# Changing a minibinder against a HIT family protein

The target is a HIT family protein from candidate phyla bacteria.

Target sequence: MSCPFCRIARGELSAHILYEDPWVMAFLDAAPMAPGHTLVVPKVHVERFSELPEDLAGKMFSAAVRVGRALQEALSAPGLTVGLNDGRVAGQGVPHVHLHLVPRFPQDGGGSLHSLLPYRRLRPDPELAERVKALLSGQGK

Starting binder: MTAAEIRRRLEERGEAVNRRIVALRRERRKYAPDSPEGERLLRQINAATDENTRLVRALLRMSQ

The two are predicted to dock like this:
Amino acid sequence: MSCPFCRIARGELSAHILYEDPWVMAFLDAAPMAPGHTLVVPKVHVERFSELPEDLAGKMFSAAVRVGRALQEALSAPGLTVGLNDGRVAGQGVPHVHLHLVPRFPQDGGGSLHSLLPYRRLRPDPELAERVKALLSGQGK
Amino acid sequence: MTAAEIRRRLEERGEAVNRRIVALRRERRKYAPDSPEGERLLRQINAATDENTRLVRALLRMSQ
Repeated sequence: MSCPFCRIARGELSAHILYEDPWVMAFLDAAPMAPGHTLVVPKVHVERFSELPEDLAGKMFSAAVRVGRALQEALSAPGLTVGLNDGRVAGQGVPHVHLHLVPRFPQDGGGSLHSLLPYRRLRPDPELAERVKALLSGQGK
Repeated sequence: MTAAEIRRRLEERGEAVNRRIVALRRERRKYAPDSPEGERLLRQINAATDENTRLVRALLRMSQ
């Protein structure tokens, strides 16, 4: 078994587990960026965000809301950054979908999603929007 | 048996298996990981996890 998150679910690697149900598990990140940095993962192995069944995605996000509230309360953290990286090009290090919960504090030195990429003078693209809508209508997504 | 009844039974079984996993983790923490009891409990956690995975996959297929 090479996936560390599957190994945590199987008890083969230790972790500080905060929450689990049949669908998902949440545990502290081993190299946290902030106090309480937590990962929420599906217990079944799914590598990519695009491969998540919609029901499982719902279970993950519901768990993230519950765990996030508990983290903010326990830490008196006034903010929370929630996000994931999908694919190696976006910085996904472990090929198992994981949602990051990062408690945020005044003057913690961190940025927001607006600083994820360098600023570019891009505008919304209406032709792209129409193409995406057509794809979603044709696939029932 | 109806599809709704099958789904409900699978969900109930999943919750039961999850409660067992949680209890097994709690019990295992009492022993050194490489002790005979620690290794026995790990095998039980592995088996329960495999059962949980099968149940979740069945439920996901039914939600299509």

Every structure and binding verdict here comes from prediction rather than measurement.

## 1. Positions 14, 15 and 22

Problem: In the binder's first helix, G14 grazes target P22, E15 packs against that proline, and V22 meets target E20. Does changing G to A at position 14, E to A at 15 and V to L at 22 favour binding?

Solution: It favours predicted binding, and this mutant becomes the parent. A14 takes over the packing on target P22 as A15 recedes, while L22 still meets target E20. Alanine's methyl group and helix preference may help, but no change is tested alone.

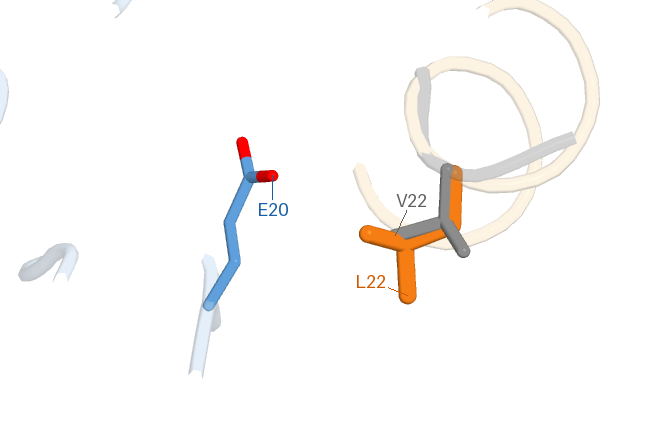
V to L at position 22 beside target E20, with the old side chain gray, the new one orange and the target blue. These views use one predicted model apiece and draw its polar contacts as dashes; the text counts only contacts that most of the models share.

## 2. Positions 22, 42 and 45

Problem: Binder L22, L42 and I45 rest on target E20, G11 and R10, respectively. Is binding stronger with L to A at position 22, L to N at 42 and I to V at 45?

Solution: No, it is predicted to be far weaker, with no reliable placement on the target. All three changes remove nonpolar surface, a plausible cause.

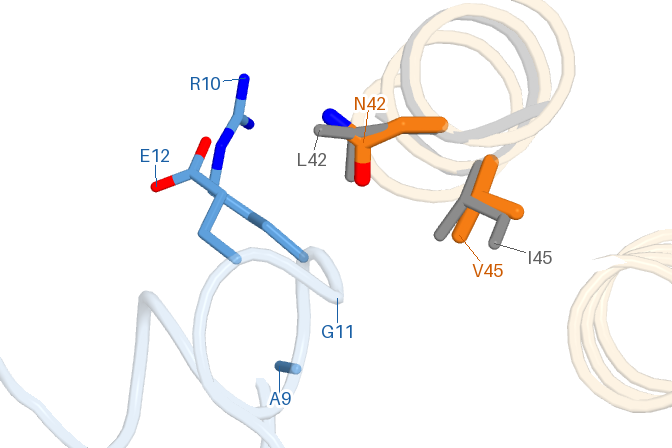
L to N at 42 and I to V at 45, overlaid on the parent's pose near target A9 to E12.

## 3. Positions 21, 28 and 60

Problem: Binder I21 brushes target E20 and K43, R28 hydrogen-bonds to the target's G11 backbone, and L60 contacts target W23, P53 and L56. What do I to V at position 21, R to D at 28 and L to F at 60 do to affinity?

Solution: They lower predicted affinity sharply, leaving the pose uncertain. Aspartate cannot replace arginine's long hydrogen-bond donor, and phenylalanine may crowd its patch.

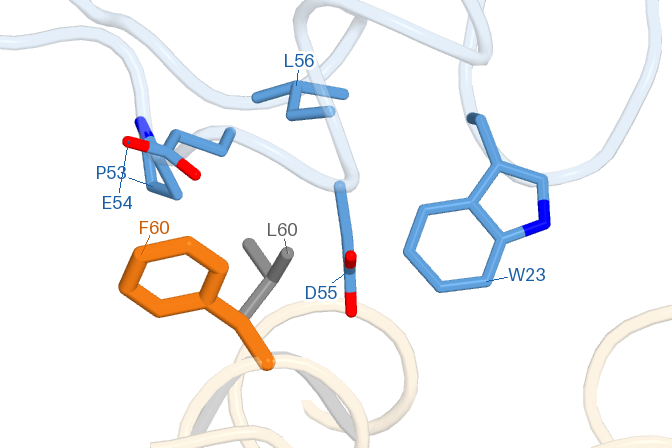
L to F at 60, overlaid on the parent's pose near target W23, P53 and L56.

## 4. Positions 25 and 28

Problem: Binder R25 forms a salt bridge with target E20, touches target I17 and bonds to the target's A9 backbone, while R28 bonds to target G11. Do R to Y at position 25 and R to H at 28 improve or spoil binding?

Solution: They spoil it badly in the prediction, and no convincing complex emerges. The rings probably lack the charge and flexible reach these contacts need.

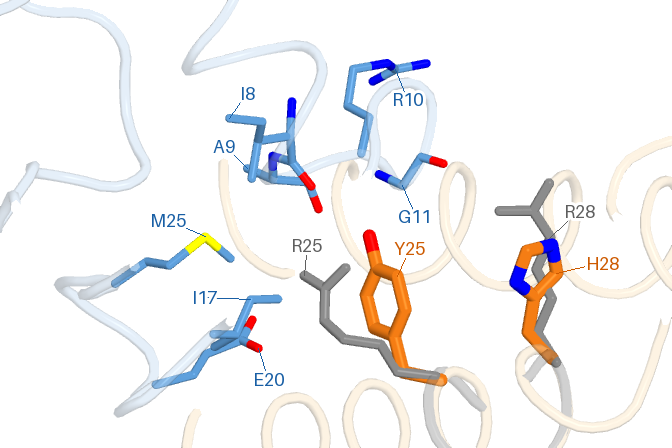
R to Y at 25 and R to H at 28, overlaid on the parent's pose near target A9, G11, I17 and E20.

## 5. Positions 14 and 49

Problem: Binder A14 sits against target P22, and T49 bonds to the target's A9 backbone. With A to D at position 14 and T to I at 49, would the complex be more or less stable?

Solution: Much less stable, by prediction, with no dependable pose. A charge against proline may be costly, or isoleucine may be too bulky.

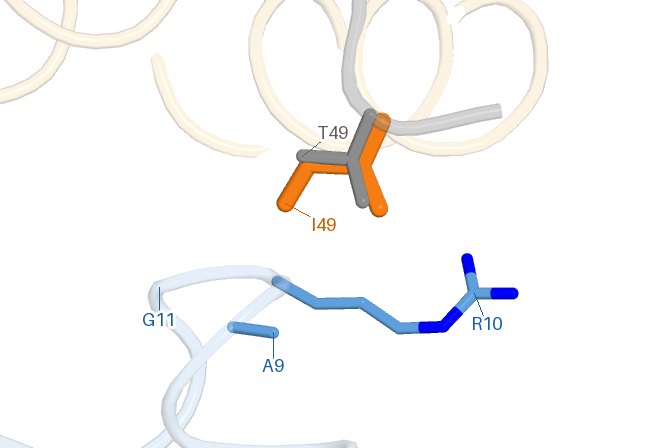
T to I at 49 beside target A9, R10 and G11.

## 6. Positions 46 and 53

Problem: In the binder's second helix, N46 packs on target R10 and bonds to its backbone, while T53 touches target V44. Is binding preserved with N to Q at position 46 and T to V at 53?

Solution: Predicted binding is preserved and improved, making this the new parent. Q46 still packs on target R10 but now bonds to target E12, and V53 offers target V44 a nonpolar partner. Binder N52 also gains a bond to target K43. Longer reach and better hydrophobic matching may both contribute.

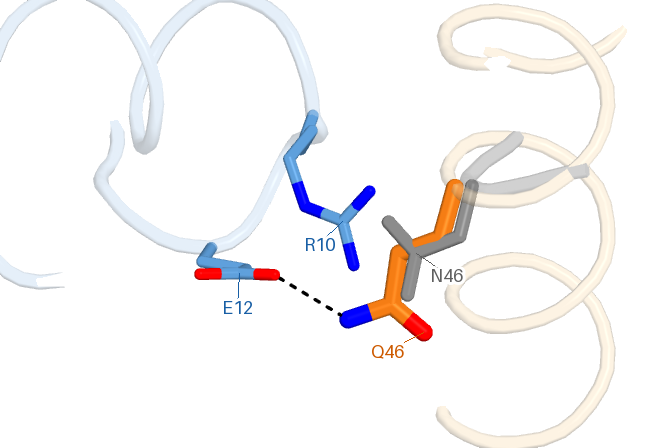
N to Q at 46 beside target R10 and E12.

## 7. Positions 22 and 56

Problem: Binder L22 touches target E20, and V56 touches target W23 and V44. Do L to Y at position 22 and V to I at 56 favour or disfavour binding?

Solution: Neither, the prediction says, so the parent stays. Y22 has no consistent contact, while I56 additionally reaches target P22. The loss and gain may cancel.

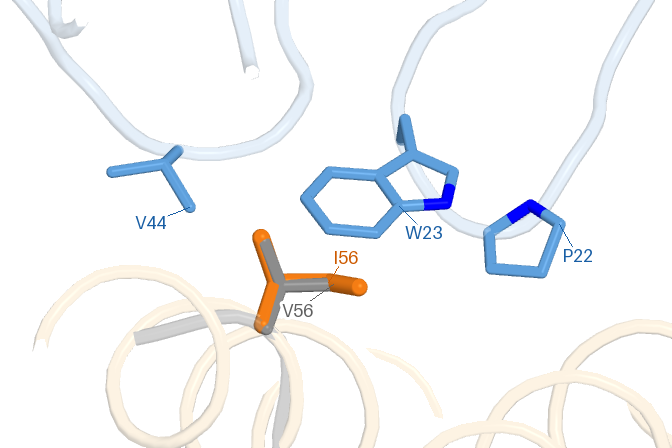
V to I at 56 beside target P22, W23 and V44.

## 8. Positions 49 and 57

Problem: Binder T49 packs on target A9 and R10 and bonds to the former's backbone, while R57 touches target V44. Is binding stronger with T to V at position 49 and R to Q at 57?

Solution: No, predicted binding is comparable, and the parent stands. Both new residues keep their packing, though V49 loses the hydrogen bond. Threonine's shape seems to matter more than its hydroxyl.

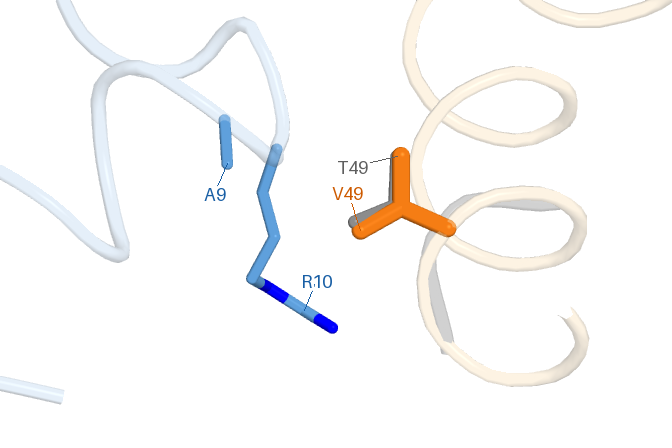
T to V at 49 beside target A9 and R10.

## 9. Positions 14, 28 and 53

Problem: Binder A14, R28 and V53 meet target P22, G11 and V44, respectively. What do A to L at position 14, R to L at 28 and V to E at 53 do to affinity?

Solution: Predicted affinity falls steeply. L14 gains target W23, but L28 loses touch with the target, E53 puts a charge against target V44, and binder N52 loses its bond to target K43. The lost bonds and misplaced charge likely outweigh the extra packing.

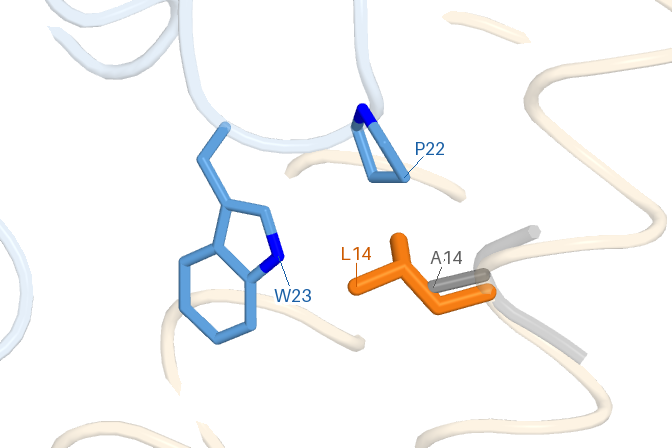
A to L at 14 beside target P22 and W23.

## 10. Positions 31 and 34

Problem: Y31 and D34 lie in the binder's loop, without lasting target contacts. Do Y to H at position 31 and D to E at 34 improve or spoil binding?

Solution: They are predicted to do neither, and are not kept. The replacements also stay clear of the target, which probably explains it.

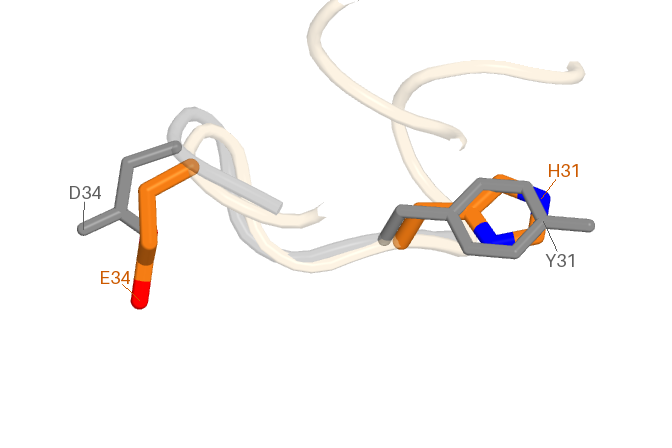
Y to H at 31 and D to E at 34, with no target residue near enough to draw.

## 11. Positions 18, 28 and 45

Problem: Binder N18 contacts target D21 and P22 and bonds to target K43, R28 bonds to target G11, and I45 packs on target R10. Would N to Q at position 18, R to K at 28 and I to V at 45 make the complex more or less stable?

Solution: Less stable, as modelled. Q18 keeps its contacts and adds target E20, but K28 and V45 only skim the target. Positive charge alone seems insufficient at 28.

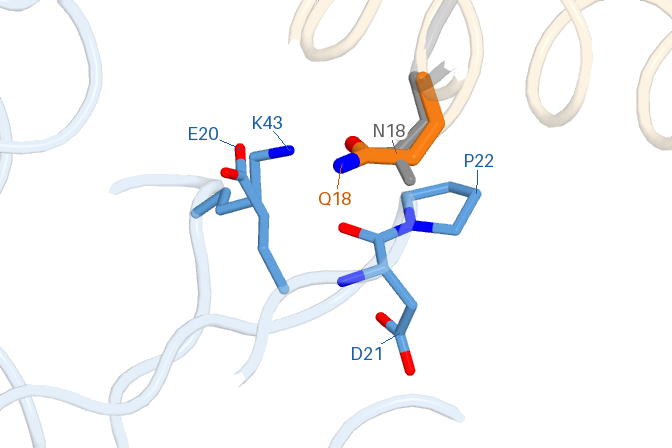
N to Q at 18 beside target E20, D21, P22 and K43.

## 12. Positions 21 and 22

Problem: Binder I21 lightly touches target E20 and K43, and L22 packs on target E20. Is binding preserved with I to H at position 21 and L to M at 22?

Solution: No, predicted binding is reduced. M22 keeps its packing and H21 bonds to target A9 and E20, but binder R25 loses its own bond to target A9. Histidine may be competing with the arginine.

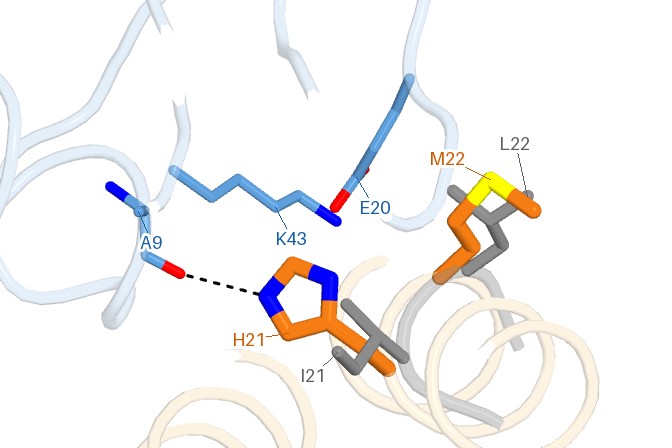
I to H at 21 and L to M at 22 beside target A9, E20 and K43.

## 13. Positions 45, 49 and 50

Problem: Binder I45 and T49 pack on target R10, D50 forms a salt bridge with it, and T49 also holds target A9. Do I to W at position 45, T to S at 49 and D to E at 50 favour binding?

Solution: They disfavour predicted binding. E50 keeps the bridge and W45 bonds to target A9, but S49 lets go of that residue, and binder R25 and R28 lose their backbone bonds. The large ring may displace them.

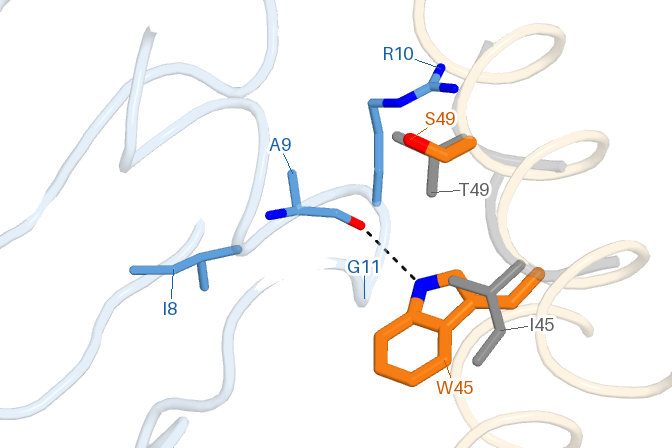
I to W at 45 and T to S at 49 beside target I8 to G11.

## 14. Positions 25, 45 and 53

Problem: Binder R25 engages target A9, I17 and E20, while I45 and V53 touch target R10 and V44, respectively. Is binding stronger with R to M at position 25, I to L at 45 and V to F at 53?

Solution: No, it is predicted to be much weaker, and the pose is unresolved. Methionine cannot form the salt bridge, and phenylalanine may be oversized.

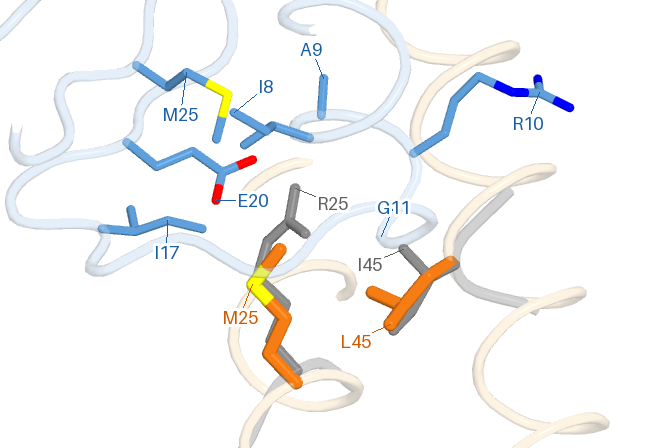
R to M at 25 and I to L at 45, overlaid on the parent's pose near target A9, R10, I17 and E20.

## 15. Positions 22, 46 and 53

Problem: Binder L22 touches target E20, Q46 spans target R10 and E12, and V53 packs on target V44. What do L to V at position 22, Q to N at 46 and V to T at 53 do to affinity?

Solution: These returns to the starting residues lower predicted affinity. V22 keeps its contact, but N46 misses target E12 and T53 only grazes target V44, supporting the interpretation of mutant 6.

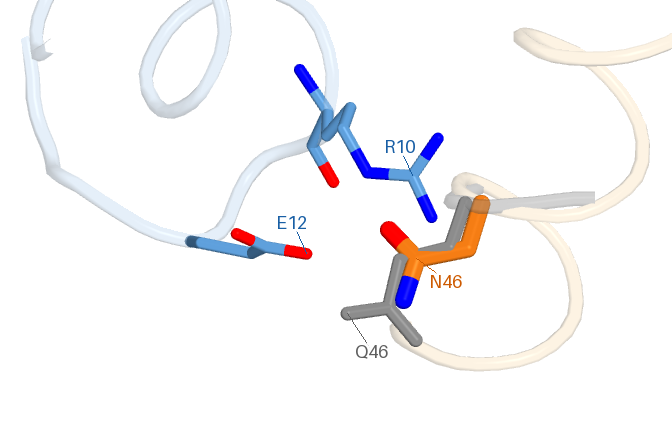
Q to N at 46 beside target R10 and E12.

## 16. Positions 15, 42 and 59

Problem: Binder A15 brushes target P22, L42 covers target G11 and E12, and L59 rests on target W23. Do A to K at position 15, L to V at 42 and L to K at 59 improve or spoil binding?

Solution: They are predicted to spoil it. K15 packs on target P22 and K59 pairs with target D55, but V42 hardly reaches the target, and binder positions 59 and 60 both leave target W23. The salt bridge apparently cannot repay the lost packing.

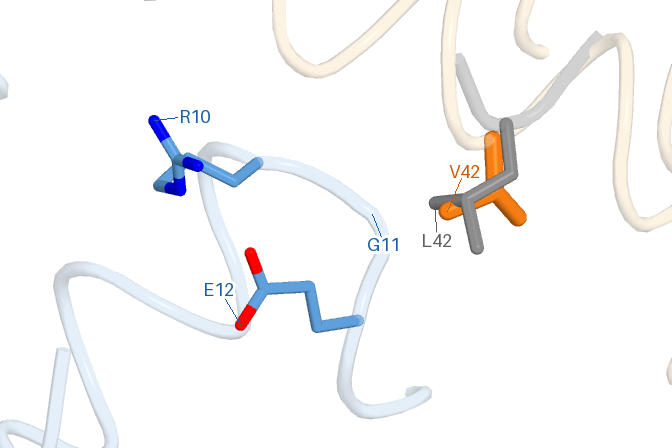
L to V at 42 beside target R10, G11 and E12.

## 17. Positions 42, 46 and 49

Problem: Binder L42, Q46 and T49 line the target from A9 to E12. Would L to M at position 42, Q to L at 46 and T to S at 49 make the complex more or less stable?

Solution: Less stable, by prediction. M42 makes only glancing contact, L46 touches target E12 without bonding, and S49 loses target A9. The fit probably loosens along this whole stretch.

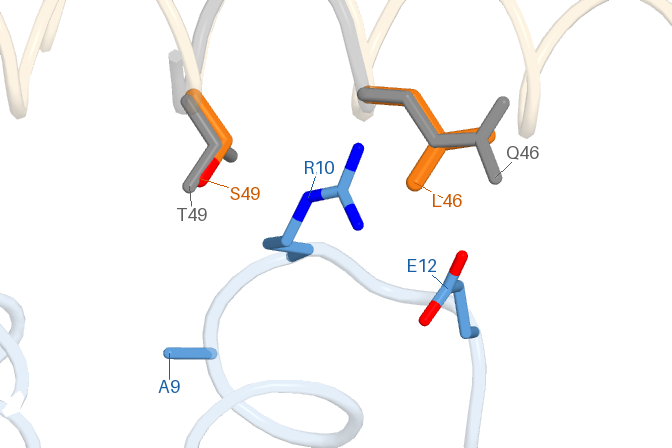
Q to L at 46 and T to S at 49 beside target A9, R10 and E12.

## What this target wants

The best design is mutant 6, which carries A14, A15, L22, Q46 and V53 and is predicted to bind far better than the start.

Final binder: MTAAEIRRRLEERAAAVNRRILALRRERRKYAPDSPEGERLLRQIQAATDENVRLVRALLRMSQ

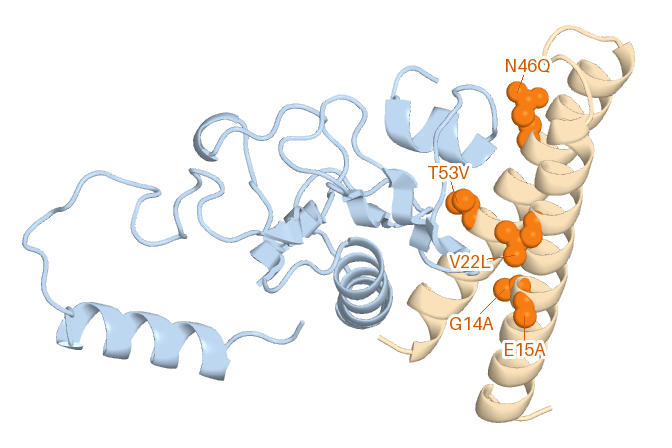
The final complex, with the target pale blue, the binder pale orange and the changed side chains as orange spheres.

Along target A9 to E12, the predictions favour long hydrogen-bond donors: binder R25, which also pairs with target E20, plus R28 and Q46. Around them they favour L42, I45, threonine or valine at 49, and an acid at 50 facing target R10.

Near target P22, W23 and V44, they favour nonpolar packing from binder A14, V53, valine or isoleucine at 56, L59 and L60, with N18 and N52 bonding to target K43.

Since changes came in groups, individual blame is uncertain. Still, the predictions argue against replacing binder R25 or R28, shrinking 42 or 45, putting charges on the nonpolar patch, or adding large rings at 45, 53 or 60.